# Tuning a nanobody against ComFB

A histidine, flanked by a glutamate and a lysine, marks a mostly helical site on ComFB, a late competence development protein from Gammaproteobacteria. Its ring can both form hydrogen bonds and pack against other side chains.

Target sequence: MSITDQIHNYYEHKVLEVLAEETADKGFSQDQLVDLACLALNNLPTRYYRHEVDIAFYMSAHEHEEINRRTRQAVKDAVSYLQSKV

Starting nanobody: QVQLVESGGGMVQPGGSLRLSCAASGFQFILFYMSWVRRAPGKGPEWVSTITAIAGRTYYADSVKGRFTISRDNAKNTLYLQMNSLKPEDTALYYCARNKGGTPSPPDFDYWGQGTQVTVSS

Predicted complex (target, then binder):
């Protein structure tokens, strides 16, 4: 098991979930979807963990709500950016 | 609409191998964690394996570690399960499932295929 298998960025899953919603039926290629994921992740703070228990100790309900809001905005900004580069 | 269609099941002797496939359509496959789940006769569903989106990190139930390999081909929207060293207790209906929560363990599923039967007996 490599180091990368033991380290998780909390935002990665959230970005993918939101990205699927925000890009549905918009005709983006697979390469564009990966670019959008990177763009969104680069506009979010890093939040790494090894174990889900660590996240449970360090996040309040308010912090979870804020993360969801920031993630959706980062994805929307990434989509707008990519679409403006046409 | 989301559609998951499994194939590649069959009858095999103990120690044998099978490769299952799952054709996915109706969603951006590359963005989703995907899982295999099995249901043995008279038992509830048992998580087998999960592969993450894009990066393709893999996770396995203890009962199949070292014998099964999950993989994906994002260009073909296809999920695979290579099953080696099969045992009678691996006999089950194997389902392709899309992870709702994206958590590799414990997974949470929102769409399932019809299943493909794997039977391991002499």

All structures and outcomes here are computed predictions, plausible but untested by experiment. Numbering runs sequentially along each chain and follows no antibody scheme.

Initially, the nanobody's first binding loop, CDR1, covers target Leu19, Ala20 and Leu33, while framework residues Asn74 and Asn77 hydrogen-bond with target Gln30. CDR2 reaches target Glu12 and Val34, and the CDR3 backbone hydrogen-bonds to the target's histidine, His13.

## Leu31Phe + Tyr59Ile

In CDR1, Leu31 nestles among target Leu19, Ala20 and Leu33; in CDR2, Tyr59 grazes target Asp5 and His8. For predicted binding, changing both is detrimental relative to the starting design. The mutant has no reliable pose. Phenylalanine may be too bulky for the hydrophobic patch, but neither change can be blamed separately.

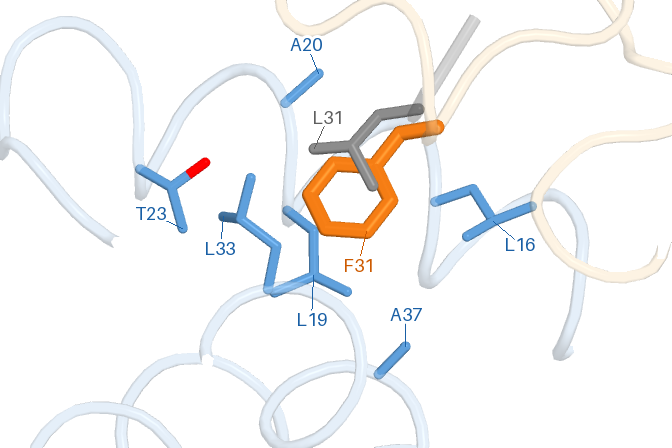
Leu31Phe near target Leu19, Ala20 and Leu33, with the old side chain gray, the new one orange and target residues blue. Only one of the repeated predictions is pictured each time, with dashes for its possible hydrogen bonds; the text follows the consensus of the predictions, so the two can differ.

## Gln28Arg

Gln28 in CDR1 hydrogen-bonds to target Thr23 and rests against target Leu33. With arginine, modelled binding deteriorates sharply from that of the start. No dependable pose emerges, though a longer, charged side chain plausibly cannot reproduce glutamine's hydrogen bond.

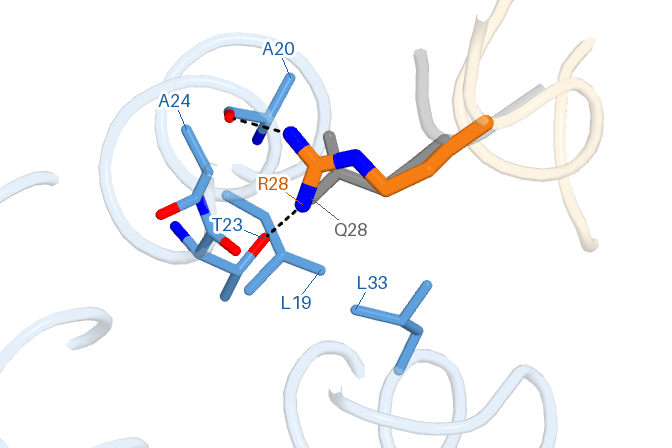
Gln28Arg beside target Thr23 and Leu33.

## Gln28Trp

Tryptophan now replaces the same glutamine, the partner of target Thr23 and Leu33. Predicted affinity stands far below that of the start, and the nanobody's placement is uncertain. Together with arginine, this suggests that the position suits a modestly sized polar group.

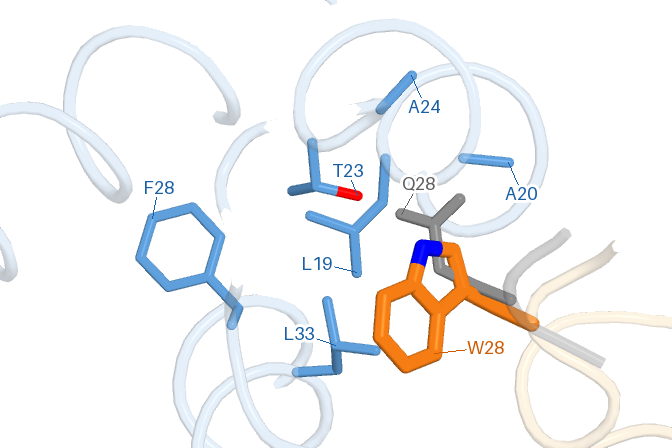
Gln28Trp near target Thr23, Phe28 and Leu33.

## Ile30Thr

Ile30 in CDR1 lies against target Gln30. Threonine is detrimental to computed binding, so the start remains the best design so far. The new contacts cannot be assigned reliably. Threonine keeps the branched shape but offers less hydrocarbon surface, which may weaken the packing.

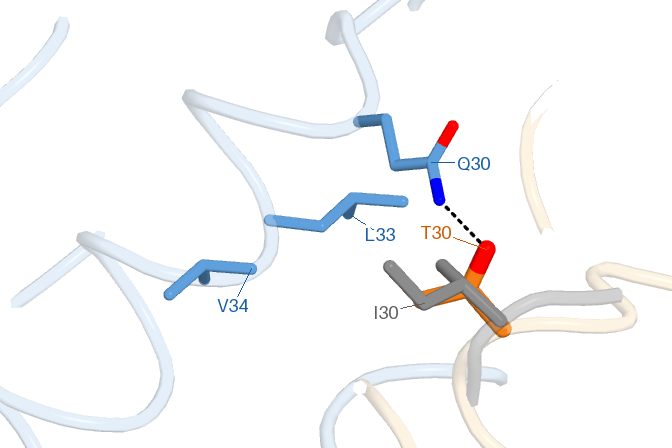
Ile30Thr with target Gln30, Leu33 and Val34.

## Pro107Tyr

Pro107 in CDR3 makes no lasting contact with the target. With tyrosine, predicted binding improves on the start, and the change is carried forward.

Tyr107 has no steady partner either, but the interface shifts. Nanobody Pro104 gains packing against target Tyr10 and Tyr49, and nanobody Ala53 against target Leu16. Hydrogen bonds from nanobody Asn77 to target Gln30, and from the Gly102 backbone to target His13, disappear. Proline restricts the backbone, so its removal may let CDR3 settle more favorably.

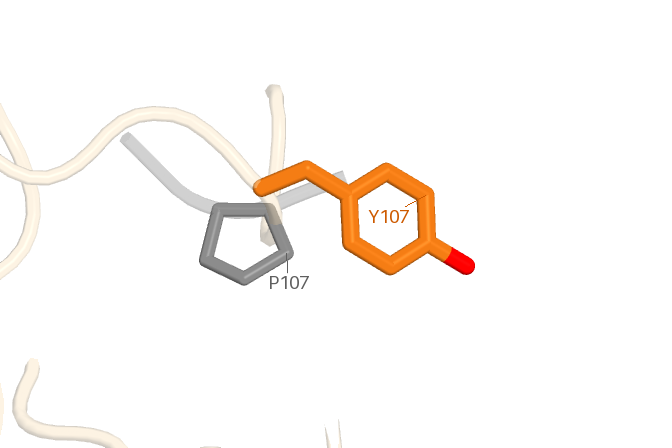
Pro107Tyr, with no target residue close enough to draw.

## Tyr33Asp

Nanobody Tyr33 packs against target His13. After the change to aspartate, expected affinity stands above that of the best design so far, and Asp33 is kept.

The aspartate makes no persistent target contact. Nanobody Asn77 regains its bond to target Gln30, Ala53 loses its packing on target Leu16, and Arg57 trades its salt bridge with target Glu12 for a hydrogen bond to the backbone of target Thr4. Removing the ring may relieve crowding, but these exchanges do not clearly explain the gain.

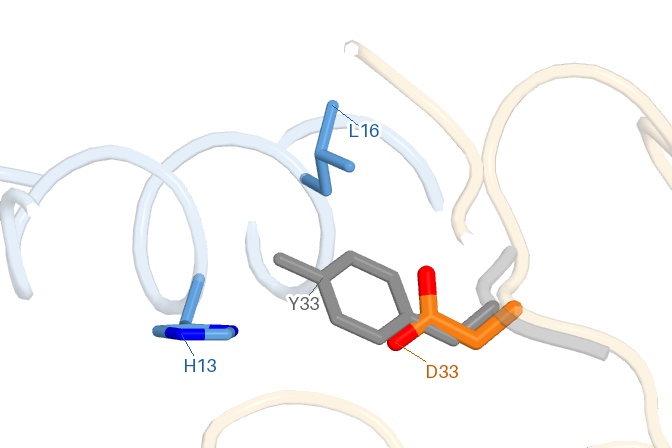
Tyr33Asp near target His13 and Leu16.

## Pro104His

Pro104 in CDR3 sits among target Tyr10, His13, Tyr49 and Glu52. As far as predicted binding goes, histidine is strongly detrimental. It still packs against both tyrosines and adds a hydrogen bond to target Tyr49, while nanobody Asp33 bonds to target His13. These bonds apparently cannot replace proline's compact fit and rigidity.

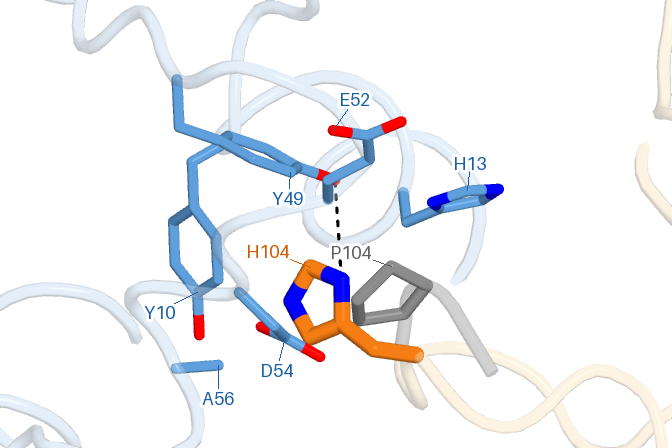
Pro104His among target Tyr10, His13, Tyr49 and Glu52.

## Ile30Leu + Ala53Leu

Nanobody Ile30 leans on target Gln30, and Ala53 in CDR2 just reaches target Leu16. With leucine at both positions, modelled binding deteriorates greatly against the best design so far. No trustworthy pose is available. Altered branching at position 30, added bulk at 53, or both could be responsible.

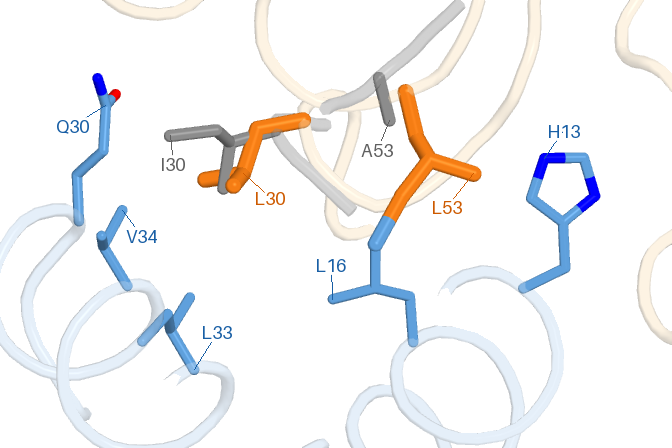
Ile30Leu + Ala53Leu with target Leu16, Gln30 and their neighbors.

## Gly102Tyr

At this stage, the backbone of CDR3 Gly102 hydrogen-bonds to target Tyr10. Computed affinity with tyrosine stands about level with that of the best design so far, and glycine stays.

The new ring lies against target His13, Leu16 and Glu17, and nanobody Ile54 gains contact with target His13. However, nanobody Pro104 loses its packing against target His13 and Tyr49, so gains and losses probably cancel.

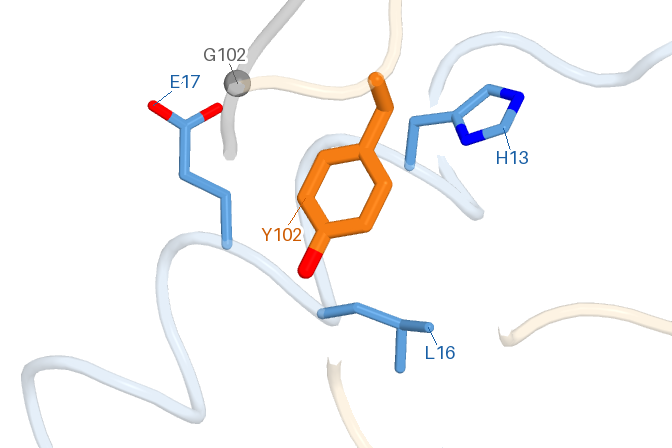
Gly102Tyr near target His13, Leu16 and Glu17, with the old binder laid onto the new pose.

## Pro104Asn

Asparagine replaces the CDR3 proline that contacts target Tyr10, His13, Tyr49 and Glu52. The change is predicted to be highly detrimental to binding. Asn104 hydrogen-bonds to target His13 and Tyr49 and, through its backbone, to Glu52, but it packs against neither tyosine. As with histidine, extra hydrogen bonds seem a poor exchange for a rigid, nonpolar ring.

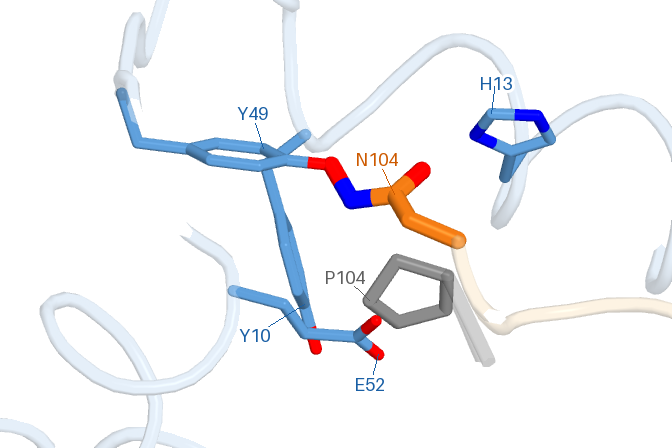
Pro104Asn with target Tyr10, His13, Tyr49 and Glu52.

## Gly101Pro

Gly101 in CDR3 now only brushes target Glu17. Relative to the best design so far, predicted binding improves with proline, which joins Asp33 and Tyr107 among the retained changes. Pro101 packs against target Glu17. Glutamate has a hydrocarbon stem beneath its charge, and proline may exploit that surface while stiffening the loop.

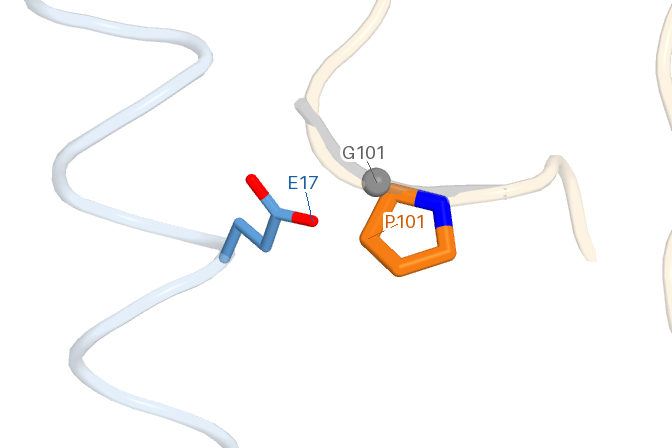
Gly101Pro beside target Glu17.

## Phe32Tyr + Thr103Ser

Phe32 in CDR1 covers target Ala20, while Thr103 in CDR3 skims target His13. After both changes, modelled affinity stands above that of the best design so far, and both are kept.

Each new residue makes much the same contact as its predecessor. Elsewhere, nanobody Arg57 recovers its salt bridge with target Glu12, and Pro104 gains target Ile55 while releasing His13. Nanobody Gln28 loses its packing on target Leu33, and Asn77 its bond to target Gln30. A small repositioning may underlie the gain, which cannot be credited to either change alone.

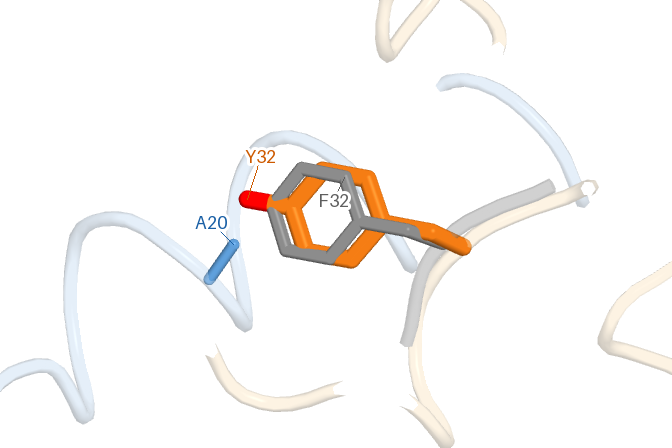
Phe32Tyr beside target Ala20.

## Arg57Ile

Arg57 in CDR2 forms the salt bridge with target Glu12. For computed binding, isoleucine is severely detrimental. It merely grazes target Asp5, and nanobody Ile54 shifts its packing from target Glu12 to Val34. The likely cause is that a short, neutral side chain cannot pair with the acidic group.

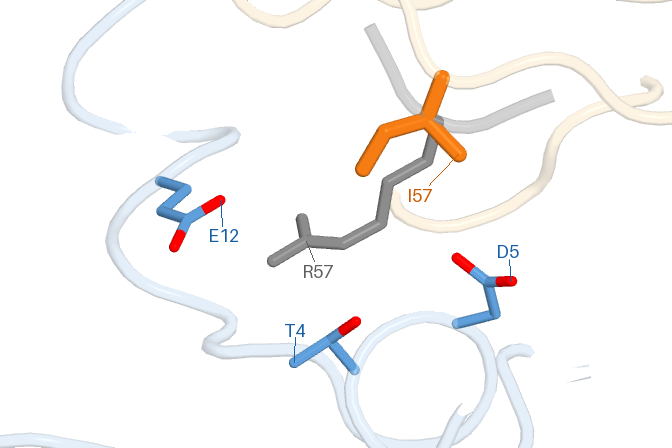
Arg57Ile near target Thr4, Asp5 and Glu12.

## Ile30Arg

Nanobody Ile30 still rests on target Gln30. With arginine, expected binding deteriorates steeply from the best design so far, and the mutant cannot be placed with confidence. Since threonine also fares poorly, nonpolar packing appears to matter here, even against a polar partner.

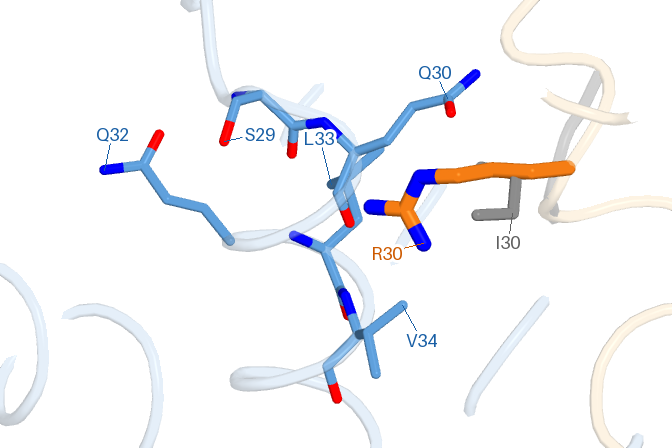
Ile30Arg near target Gln30, Leu33 and Val34, with the mutant laid onto the earlier design's pose.

## Tyr32Val

Tyr32 in CDR1 lies over target Ala20. Predicted affinity with valine stands below that of the best design so far. Val32 holds no stable target contact. Because alanine projects so little from its helix, reaching it probably takes something as long as an aromatic side chain.

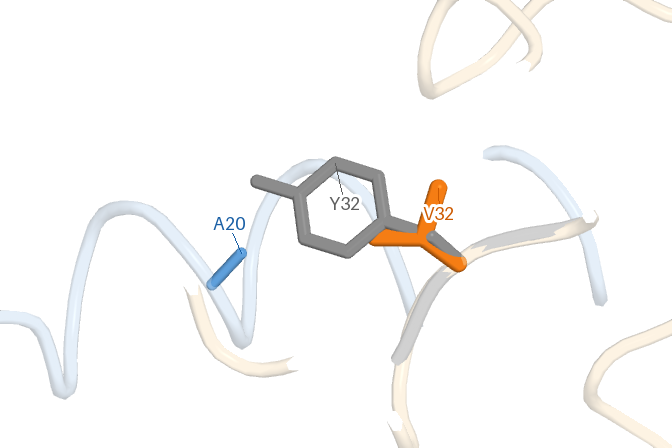
Tyr32Val near target Ala20.

## Gly102Arg

Gly102 in CDR3 now lightly touches target Tyr10, His13, Lys14 and Glu17. Arginine is very detrimental to modelled binding.

It makes only glancing contact with target Tyr10, Glu17 and Glu52. Nanobody Gln28 gains a hydrogen bond to the backbone of target Ala20, but Pro104 loses target Tyr10 and Ile55, and Ile54 loses target Glu12. Size alone is an unlikely explanation, since tyrosine is tolerated in an earlier design. Arginine seems to disturb nearby packing without supplying its own.

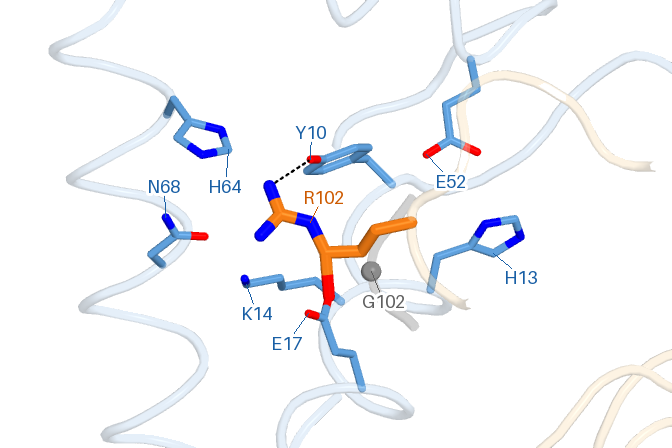
Gly102Arg among target Tyr10, His13, Lys14, Glu17 and Glu52.

## Ala53Gln

Ala53 in CDR2 has only faint contact with target Leu16. With glutamine, predicted binding deteriorates greatly relative to the best design so far. Gln53 does pack against that leucine, but nanobody Arg57 loses its salt bridge with target Glu12. The larger side chain may push CDR2 out of position.

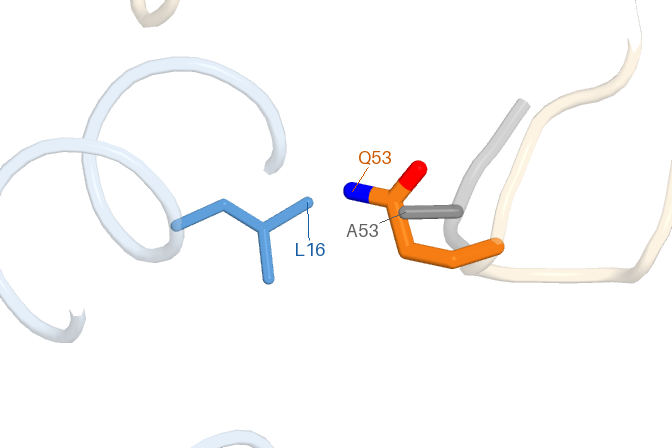
Ala53Gln beside target Leu16.

## Tyr107Lys

Tyr107 in CDR3 now brushes target Glu52. Computed affinity with lysine stands roughly level with that of the best design so far, so tyrosine stays. Lys107 finds no steady partner despite the nearby acid. This suggests that the earlier gain here owes more to removing proline than to adding an aromatic ring.

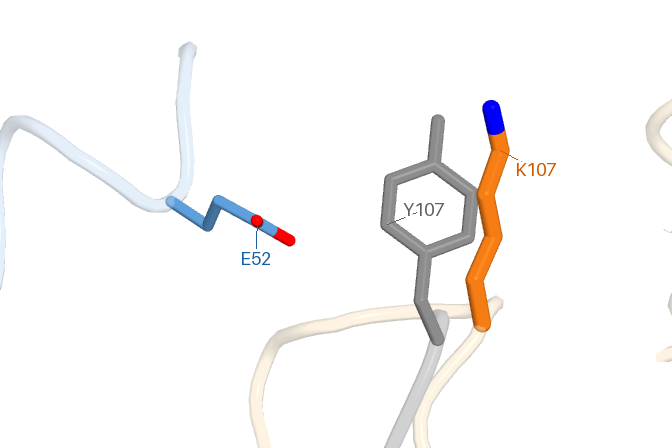
Tyr107Lys near target Glu52.

## Phe32Tyr + Tyr33Asp + Gly101Pro + Thr103Ser + Pro107Tyr

The best design overall carries these five changes. It is predicted to bind far better than the start, and its interface is modelled with confidence.

Final sequence: QVQLVESGGGMVQPGGSLRLSCAASGFQFILYDMSWVRRAPGKGPEWVSTITAIAGRTYYADSVKGRFTISRDNAKNTLYLQMNSLKPEDTALYYCARNKPGSPSPYDFDYWGQGTQVTVSS

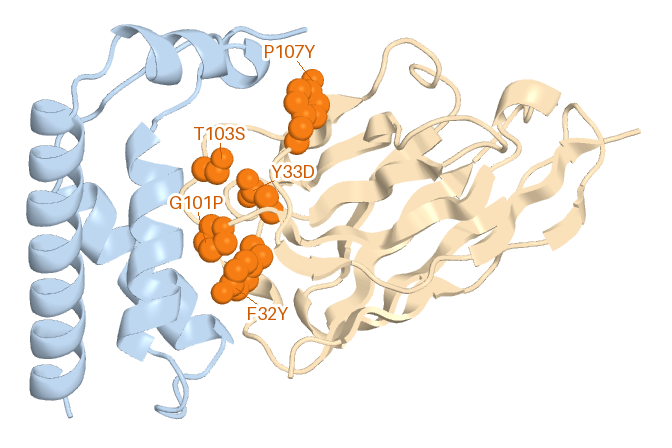
The final complex, with the target pale blue, the nanobody pale orange and side chains that differ from the start as orange spheres.

## What ComFB wants from a binder

In CDR1, the predictions favor Gln28 as a hydrogen-bond partner for target Thr23, nonpolar Ile30 against target Gln30, and an aromatic residue at 32 over target Ala20. Leu31 fits among target Leu19, Ala20 and Leu33, although it is never varied alone. In CDR2, they favor a small residue at 53 and the long, positive Arg57 opposite target Glu12, with Ile54 lying against target Glu12 and Leu16.

In CDR3, they favor proline at 101, against target Glu17, and at 104, among target Tyr10, Tyr49, Glu52 and Ile55. Position 102 accepts glycine or tyrosine, and 107 accepts tyrosine or lysine. Outside that loop, aspartate is preferred to tyrosine at 33, even without a steady contact.

The predictions argue against bulky replacements at 28 and 53, polar residues at 30, valine at 32, isoleucine at 57, arginine at 102 and proline at 107. They also disfavor giving up the close fit of Pro104 for extra hydrogen bonds.